# Designing a nanobody against a DUF4249 family protein

A tyrosine ends the chain of our target, a DUF4249 family protein from Cytophagales. It lies in a site built from loops and strands, where exposed backbone runs alongside acidic and hydrophobic side chains.

Target sequence: MKKTIYLLTVVTTIFLTGCQNENSVNPRPTEEIVSTVTISGRVRAELVTTNAVLENAPDGLKIVAEISTRDLAQNPSSSITYPNKYYETTLSNGQYSINVEAGPFGSTVRLYFPDFRADVQTASTPVSTLFSGATRTDFVVKGVSSIVDFNY

Starting nanobody (VHH): EVQLVESGGGLVEAGGSLRLSCVASGLTFSDYAMAWFRQVPGQEREFVSHISRSGGDTYYADSVKGRFTISRDNAKNAMYLQMNELKPDDTAVYYCAAIRPNIRDFFDPELYRFWGQGTQVTVSS

Predicted complex (target, then binder):
Amino acid sequence: MKKTIYLLTVVTTIFLTGCQNENSVNPRPTEEIVSTVTISGRVRAELVTTNAVLENAPDGLKIVAEISTRDLAQNPSSSITYPNKYYETTLSNGQYSINVEAGPFGSTVRLYFPDFRADVQTASTPVSTLFSGATRTDFVVKGVSSIVDFNY
Amino acid sequence: EVQLVESGGGLVEAGGSLRLSCVASGLTFSDYAMAWFRQVPGQEREFVSHISRSGGDTYYADSVKGRFTISRDNAKNAMYLQMNELKPDDTAVYYCAAIRPNIRDFFDPELYRFWGQGTQVTVSS
Repeated sequence: MKKTIYLLTVVTTIFLTGCQNENSVNPRPTEEIVSTVTISGRVRAELVTTNAVLENAPDGLKIVAEISTRDLAQNPSSSITYPNKYYETTLSNGQYSINVEAGPFGSTVRLYFPDFRADVQTASTPVSTLFSGATRTDFVVKGVSSIVDFNY
Repeated sequence: EVQLVESGGGLVEAGGSLRLSCVASGLTFSDYAMAWFRQVPGQEREFVSHISRSGGDTYYADSVKGRFTISRDNAKNAMYLQMNELKPDDTAVYYCAAIRPNIRDFFDPELYRFWGQGTQVTVSS
């Protein structure tokens, strides 16, 4: 009897979970160690130069939150390189809401507000204008929502 | 009400110096990038110099590089333009203006929300 050898080892590279090797300590399920918390806020820009207020920044802007997976570890080690983890949301009606993971001792979050181009209404004609983004830092803890507003 | 008030203009001989001041009220001054523009009657406003909200980055029109220095003092809500080696071609009304720092096209006067009333600089030959 000839047996066909199925030696198809597909090494699934899970690039989306860049934390694949950070669970070296026999941890409890994530729900017991790490909590999801919400960061939300309003985002505004000067889209009209002839009024006294800032407008909502355009719908569709991609806002990114970044943490180090070191913050998710129960017992972090100085001998390990911890990859970053990224969360993404889209601005709608000048508002965003993004869920991030708060580790056992909280997480430091970097929020990235993107560059964008939009027409600015001026006293004369609209002007296609480039707006530079920025980074904001926040700190999140289990059970506590956070508010981070940003004005371009 | 936001106000930008220029001062320090006047008449000076070619080769001389002047220092312009712009004092702001009614806005959070440290949240804005600032600029100087100048205008000769019958011409459009011309970019002179720009300074970031912190003062860490400065930009100059080619015609004034090396002769003019922009600075700011956020504690005093003030911006300055030190003008050295003045030439007759520097004769103009000088305006201070404020722009949101995230707008990259800071050479375009149409994108500046707040403006001063201007101060006259006249350089005699």

All structures and binding effects here are inferred by computation, not observed in experiments. Numbering is sequential along each chain and follows no antibody scheme.

The starting binder engages the site through its CDR3 loop. Binder Arg100 and Asn102 meet that terminal tyrosine, Tyr152, while binder Ile103 and Arg104 follow the target from Thr129 to Ser132. Binder Glu110 and Leu111 face the target stretch from Val120 to Thr129, and binder Arg113 reaches target Glu46, Thr49 and Asn51.

1. What happens when D105Y puts an aromatic ring in place of a CDR3 acid? Prediction: the design binds far worse than the start. Binder Asp105 only grazes target Ser128, Thr129 and Leu130, yet with tyrosine there is no reliable model of the complex. The ring may be too bulky beside this strand. We keep the starting design.

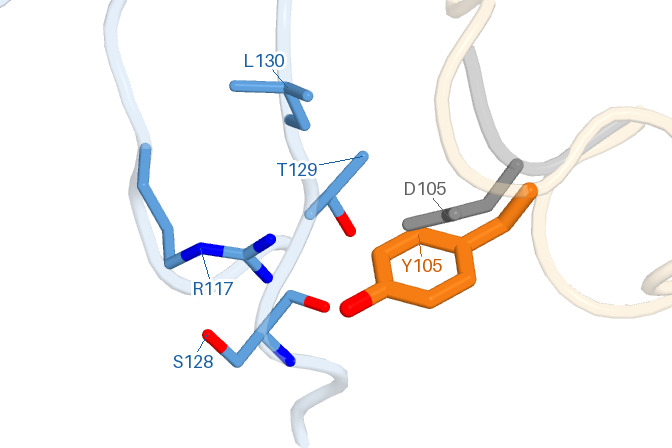
D105Y laid onto the earlier pose, with the old side chain gray, the new one orange, and target Arg117, Ser128, Thr129 and Leu130 blue. In every panel, a dashed line is a polar contact in that particular model; the description keeps to bonds found in a majority of the models.

2. How does the smaller polar side chain of N102S fare in CDR3? Prediction: it binds better, giving the best design so far. Serine preserves the backbone-to-backbone hydrogen bond with target Ser132 and the contact with Tyr152, while trading asparagine's other bond to the Ser132 backbone for one to the Tyr152 backbone. Binder Asp105 also gains packing and a hydrogen bond with target Thr129, suggesting that the loop settles more snugly.

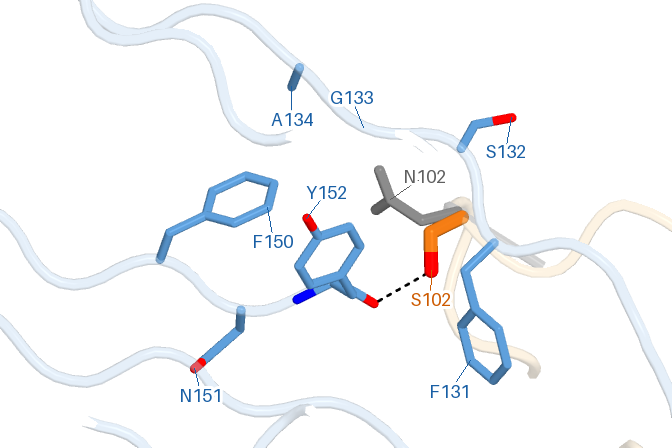
N102S beside target Phe131, Ser132 and Tyr152.

3. What follows from R104K, which exchanges one positive CDR3 residue for another? Prediction: binding is far worse than with N102S alone, so arginine stays. Lysine holds the backbone pairing with target Leu130 but loses the salt bridge to Asp115 and the hydrogen bond to Ser132. Arginine's longer reach and forked tip probably serve these partners in a way that charge alone cannot.

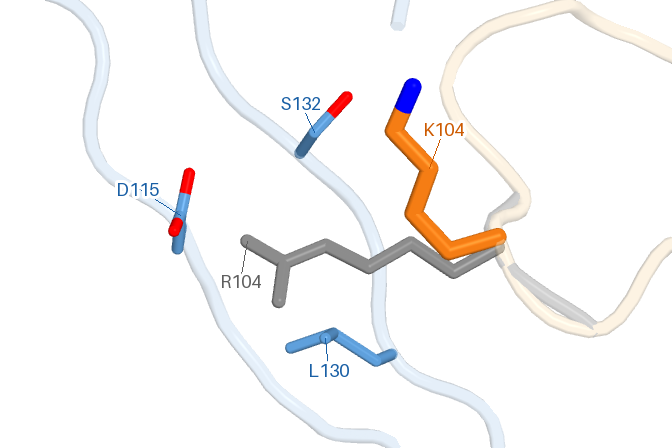
R104K with target Asp115, Leu130 and Ser132.

4. Suppose we return to binder position 105 with the neutral amide of D105Q? Prediction: this binds better, and N102S+D105Q becomes the best design so far. Aspartate had a hydrogen bond to target Thr129. Glutamine still rests against that residue but bonds to the backbone of target Ser128 and Leu130. It is longer and can donate hydrogen bonds as well as accept them, which plausibly suits an exposed strand.

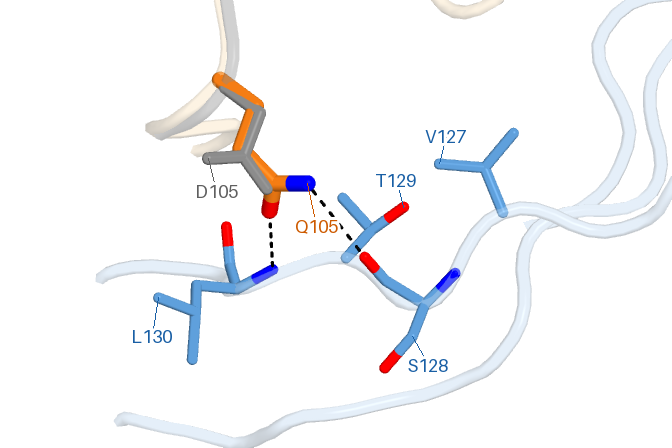
D105Q along target Val127, Ser128, Thr129 and Leu130.

5. What does L111M, a swap between hydrophobic residues later in CDR3, do? Prediction: the design binds far worse, and the change is dropped. Both side chains lie against target Val120 and Val127, so the contacts do not explain the loss. Perhaps branched leucine fits the valines more closely than flexible methionine does.

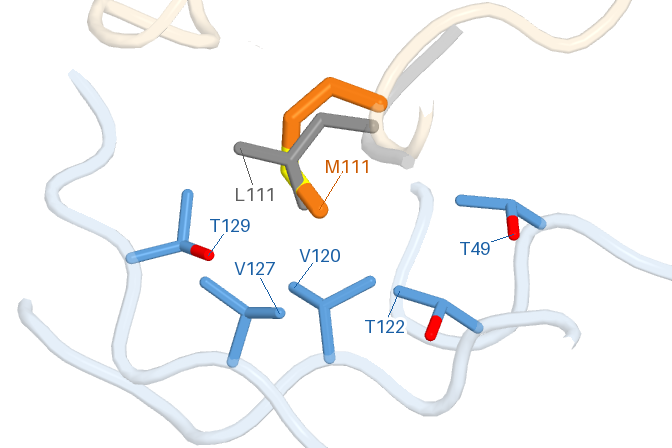
L111M near target Val120, Thr122 and Val127.

6. And if S102K places a long, positive side chain at binder position 102? Prediction: far worse binding, so serine remains. Lysine gives up serine's bonds to target Ser132 and Tyr152, forming a salt bridge with Glu46 and touching Thr129 and Phe131. Binder Ile103 takes over the backbone pairing with target Leu130 from binder Arg104, which also loses target Asp115. The loop appears to slip along the strand, at a cost the new salt bridge does not repay.

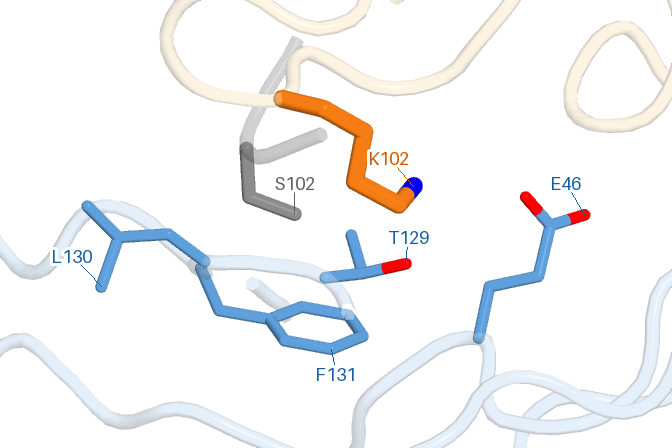
S102K with the old binder laid onto the new pose, showing target Glu46, Thr129, Leu130 and Phe131.

7. How does R100Y, a tyrosine early in CDR3, compare with the best design so far? Prediction: it binds far worse and is set aside. The ring touches target Glu46 and Leu54, but arginine's contact with Tyr152 and its hydrogen bonds to the Asn151 and Tyr152 backbone disappear. Arginine's donor groups seem important for holding the end of the target chain.

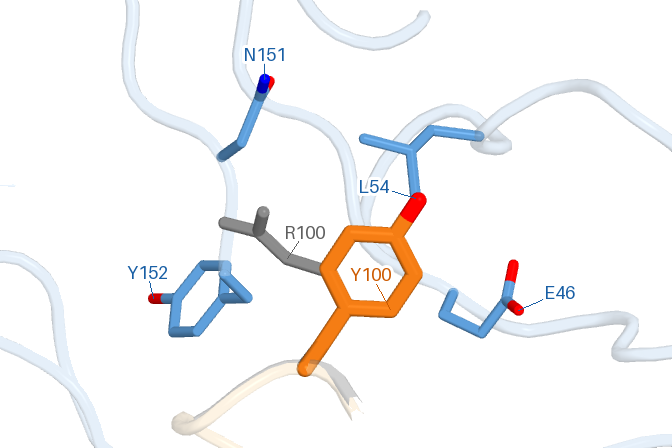
R100Y among target Glu46, Leu54, Asn151 and Tyr152.

8. What about R100Y+E110T, which also replaces a CDR3 acid with threonine? Prediction: the pair binds far worse, and neither change is kept. Binder Glu110 had touched target Thr122 and bonded to Ser124, but this design cannot be placed with confidence, so its contacts are unknown. Since R100Y is damaging by itself, we cannot assign blame to E110T.

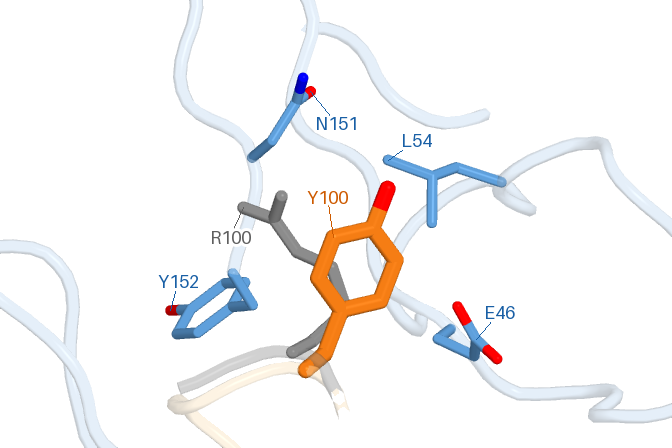
R100Y from the paired change, with target Glu46, Leu54, Asn151 and Tyr152.

9. What if S102K+R104Q moves a positive charge along CDR3? Prediction: this design binds far worse and is discarded. No dependable bound arrangement emerges. Lysine alone already disturbs the loop, and neutral glutamine cannot reproduce the salt bridge to target Asp115, so both changes may contribute.

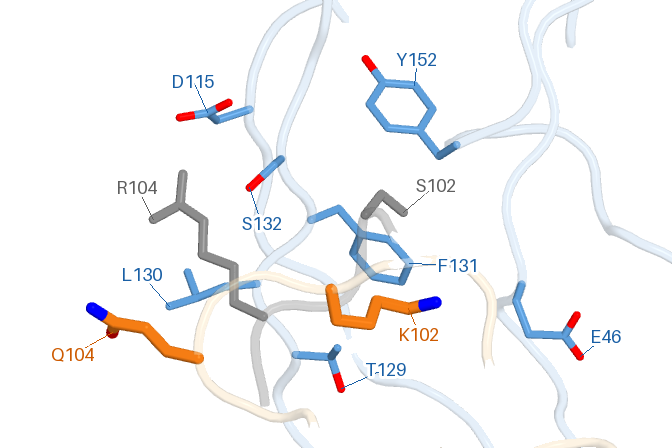
S102K+R104Q laid onto the earlier pose, near target Glu46, Asp115, Leu130, Ser132 and Tyr152.

10. How does the site respond when L111Q makes binder position 111 polar? Prediction: the nanobody binds far worse, so leucine stays. The model finds no convincing complex. An amide facing target Val120 and Val127 would presumably shed water without gaining hydrogen bonds in return.

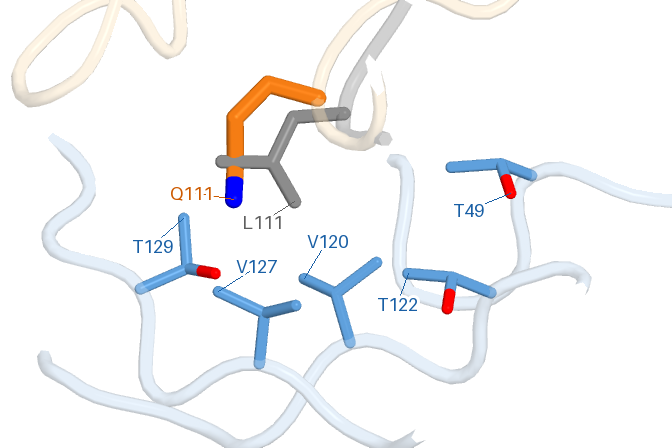
L111Q laid onto the earlier pose, facing target Val120, Thr122 and Val127.

11. And a large aromatic residue at the same position, L111W? Prediction: again far worse binding, and leucine is retained. The binder's placement becomes uncertain, leaving no new contacts to interpret. Tryptophan offers more hydrophobic surface but may not fit where leucine meets the target valines.

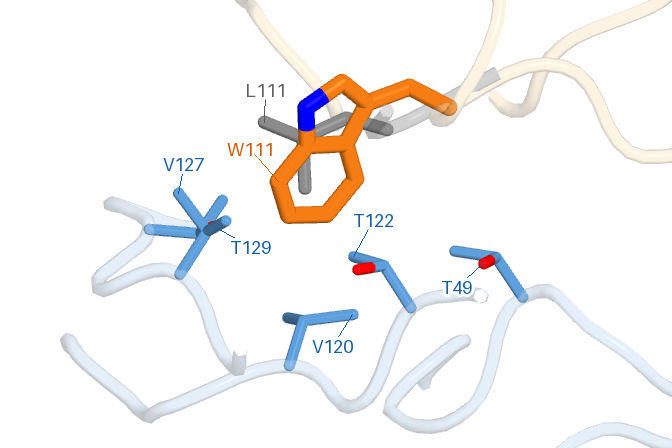
L111W beside target Val120, Val127 and Thr129.

12. What comes of reversing a CDR3 charge with E110K? Prediction: it binds about the same, and glutamate stays. Lysine maintains contact with target Thr122, loses the hydrogen bond to Ser124 and reaches Val127. Either these effects offset each other or this position contributes little.

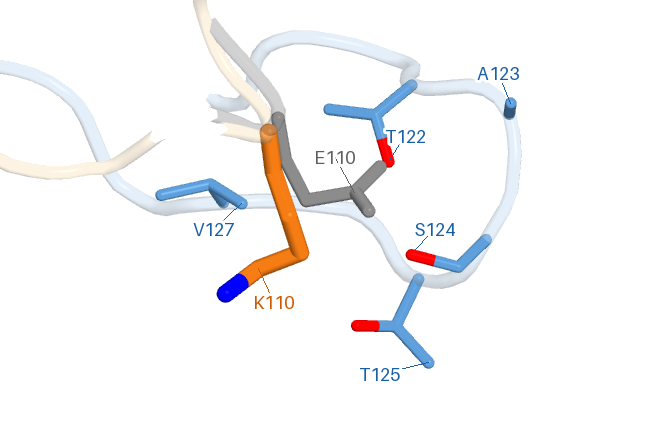
E110K near target Thr122, Ser124 and Val127.

13. Suppose L111A trims binder position 111 to a methyl group? Prediction: the design binds far worse and is not carried forward. It yields no trustworthy bound structure, and alanine is probably too short to cover target Val120 and Val127. Together with the methionine, glutamine and tryptophan results, this suggests that shape matters here as well as hydrophobicity.

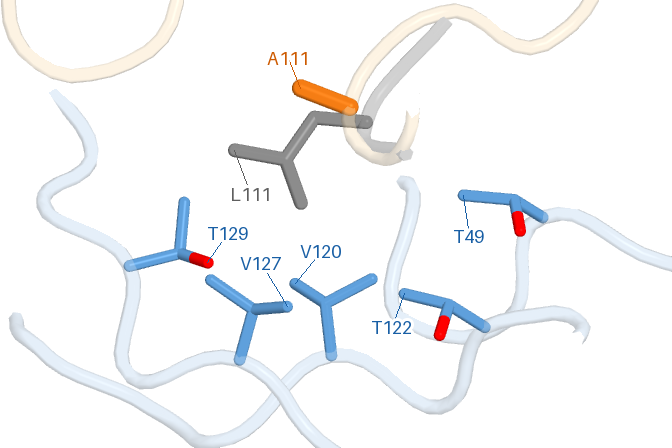
L111A laid onto the earlier pose, with target Val120, Thr122 and Val127.

14. What is the effect of stiffening CDR3 with S102P? Prediction: far worse binding, so we keep serine. Its bonds to target Ser132 and Tyr152 give way to a complex that cannot be modelled reliably. Proline lacks both a backbone amide hydrogen and a hydroxyl, and its ring restricts the backbone, any of which could disrupt that pairing.

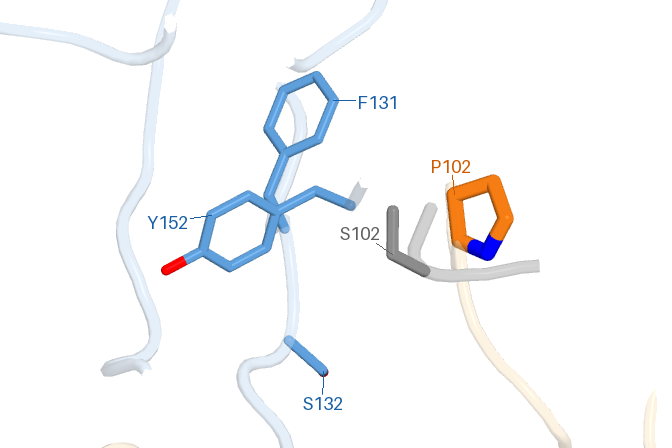
S102P next to target Phe131, Ser132 and Tyr152.

15. Where does R104T, a short, branched replacement in CDR3, leave us? Prediction: it binds worse, though the loss is smaller than with lysine, and arginine remains. Threonine loses the side-chain links to target Asp115 and Ser132, but keeps the pairing with Leu130 and adds a hydrogen bond to that residue's backbone. The backbone of binder Ser102 also gains a bond to target Ser132. These additions may partly compensate.

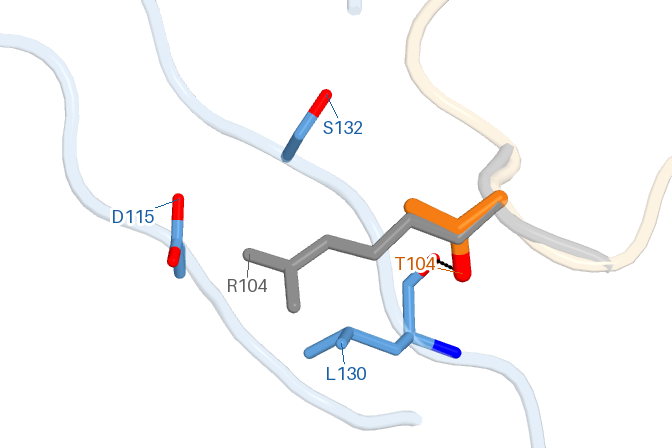
R104T beside target Asp115, Leu130 and Ser132.

16. What happens when I103M puts a longer, unbranched side chain into CDR3? Prediction: binding is essentially unchanged, and isoleucine stays. Methionine still lies against target Thr129 and Phe131 and extends to Glu46 and Val120. Meanwhile, binder Arg113 loses its packing and salt bridge with target Glu46, so gain and loss may cancel.

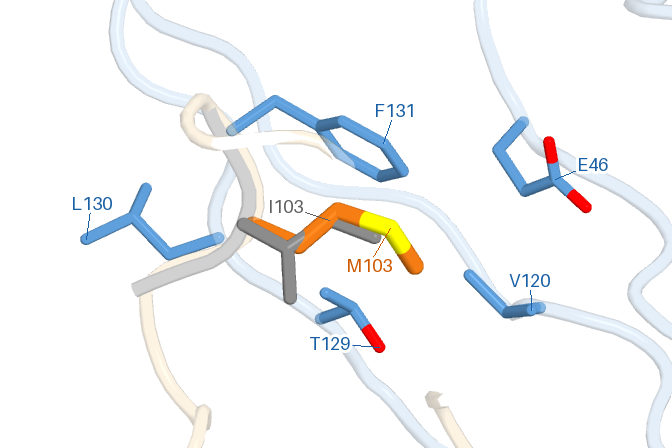
I103M among target Glu46, Val120, Thr129 and Phe131.

17. How does R53K+R113K fare, with lysine replacing arginine in CDR2 and CDR3? Prediction: it binds better, and both changes are kept. Binder position 53 has no consistent target contact before or after. Binder Lys113 preserves the salt bridge to target Glu46, the contact with Thr49 and the bond to the Asn51 backbone. It gives up the target Ala52 contact and Thr49 backbone bond, while adding bonds to the Asn51 side chain and Val53 backbone. That network may explain the gain, but neither change is tested alone.

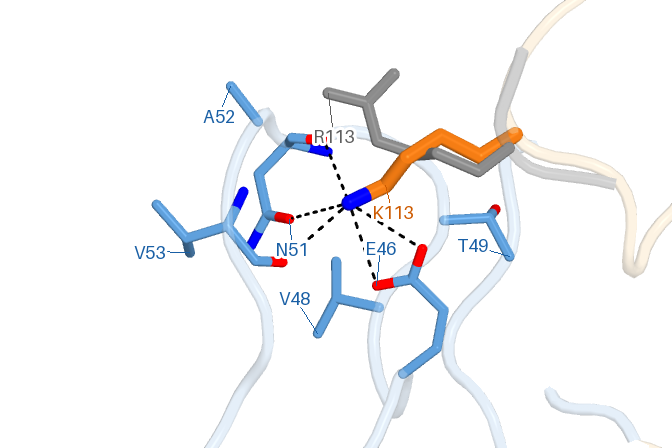
R113K with target Glu46, Thr49, Asn51, Ala52 and Val53.

The best design overall is R53K+N102S+D105Q+R113K. It is predicted to bind far better than the start, with a confidently modelled interface.

Final sequence: EVQLVESGGGLVEAGGSLRLSCVASGLTFSDYAMAWFRQVPGQEREFVSHISKSGGDTYYADSVKGRFTISRDNAKNAMYLQMNELKPDDTAVYYCAAIRPSIRQFFDPELYKFWGQGTQVTVSS

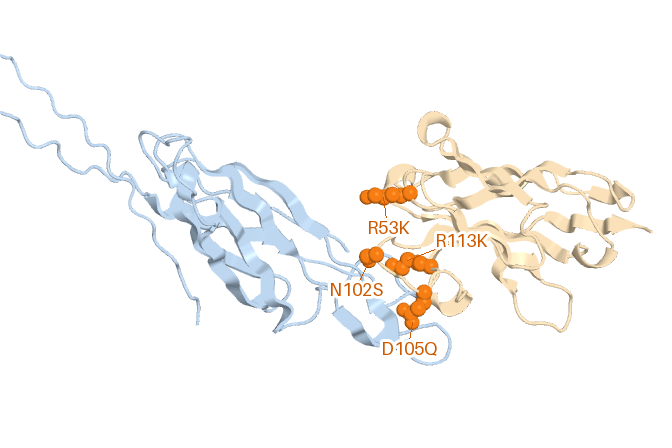
The whole final complex, with the target pale blue, the binder pale orange and the side chains that differ from the start as orange spheres.

So what does this target want from a binder? The predictions favor a CDR3 whose backbone pairs with target Leu130 and Ser132. Around that pairing, they favor a small polar serine at binder position 102, arginine at 104 to reach target Asp115, and glutamine at 105 to bond with the strand's backbone. Binder Arg100 holds the target's chain end, and binder Leu111 covers target Val120 and Val127. A positive residue at binder position 113 suits target Glu46 and its loop, with lysine favored when accompanied by R53K.

There is some latitude at binder positions 103 and 110, which tolerate methionine and lysine respectively. The predictions argue against lysine or proline at 102, tyrosine at 105, and every tested replacement of binder Arg100, Arg104 or Leu111, even changes as conservative as R104K and L111M.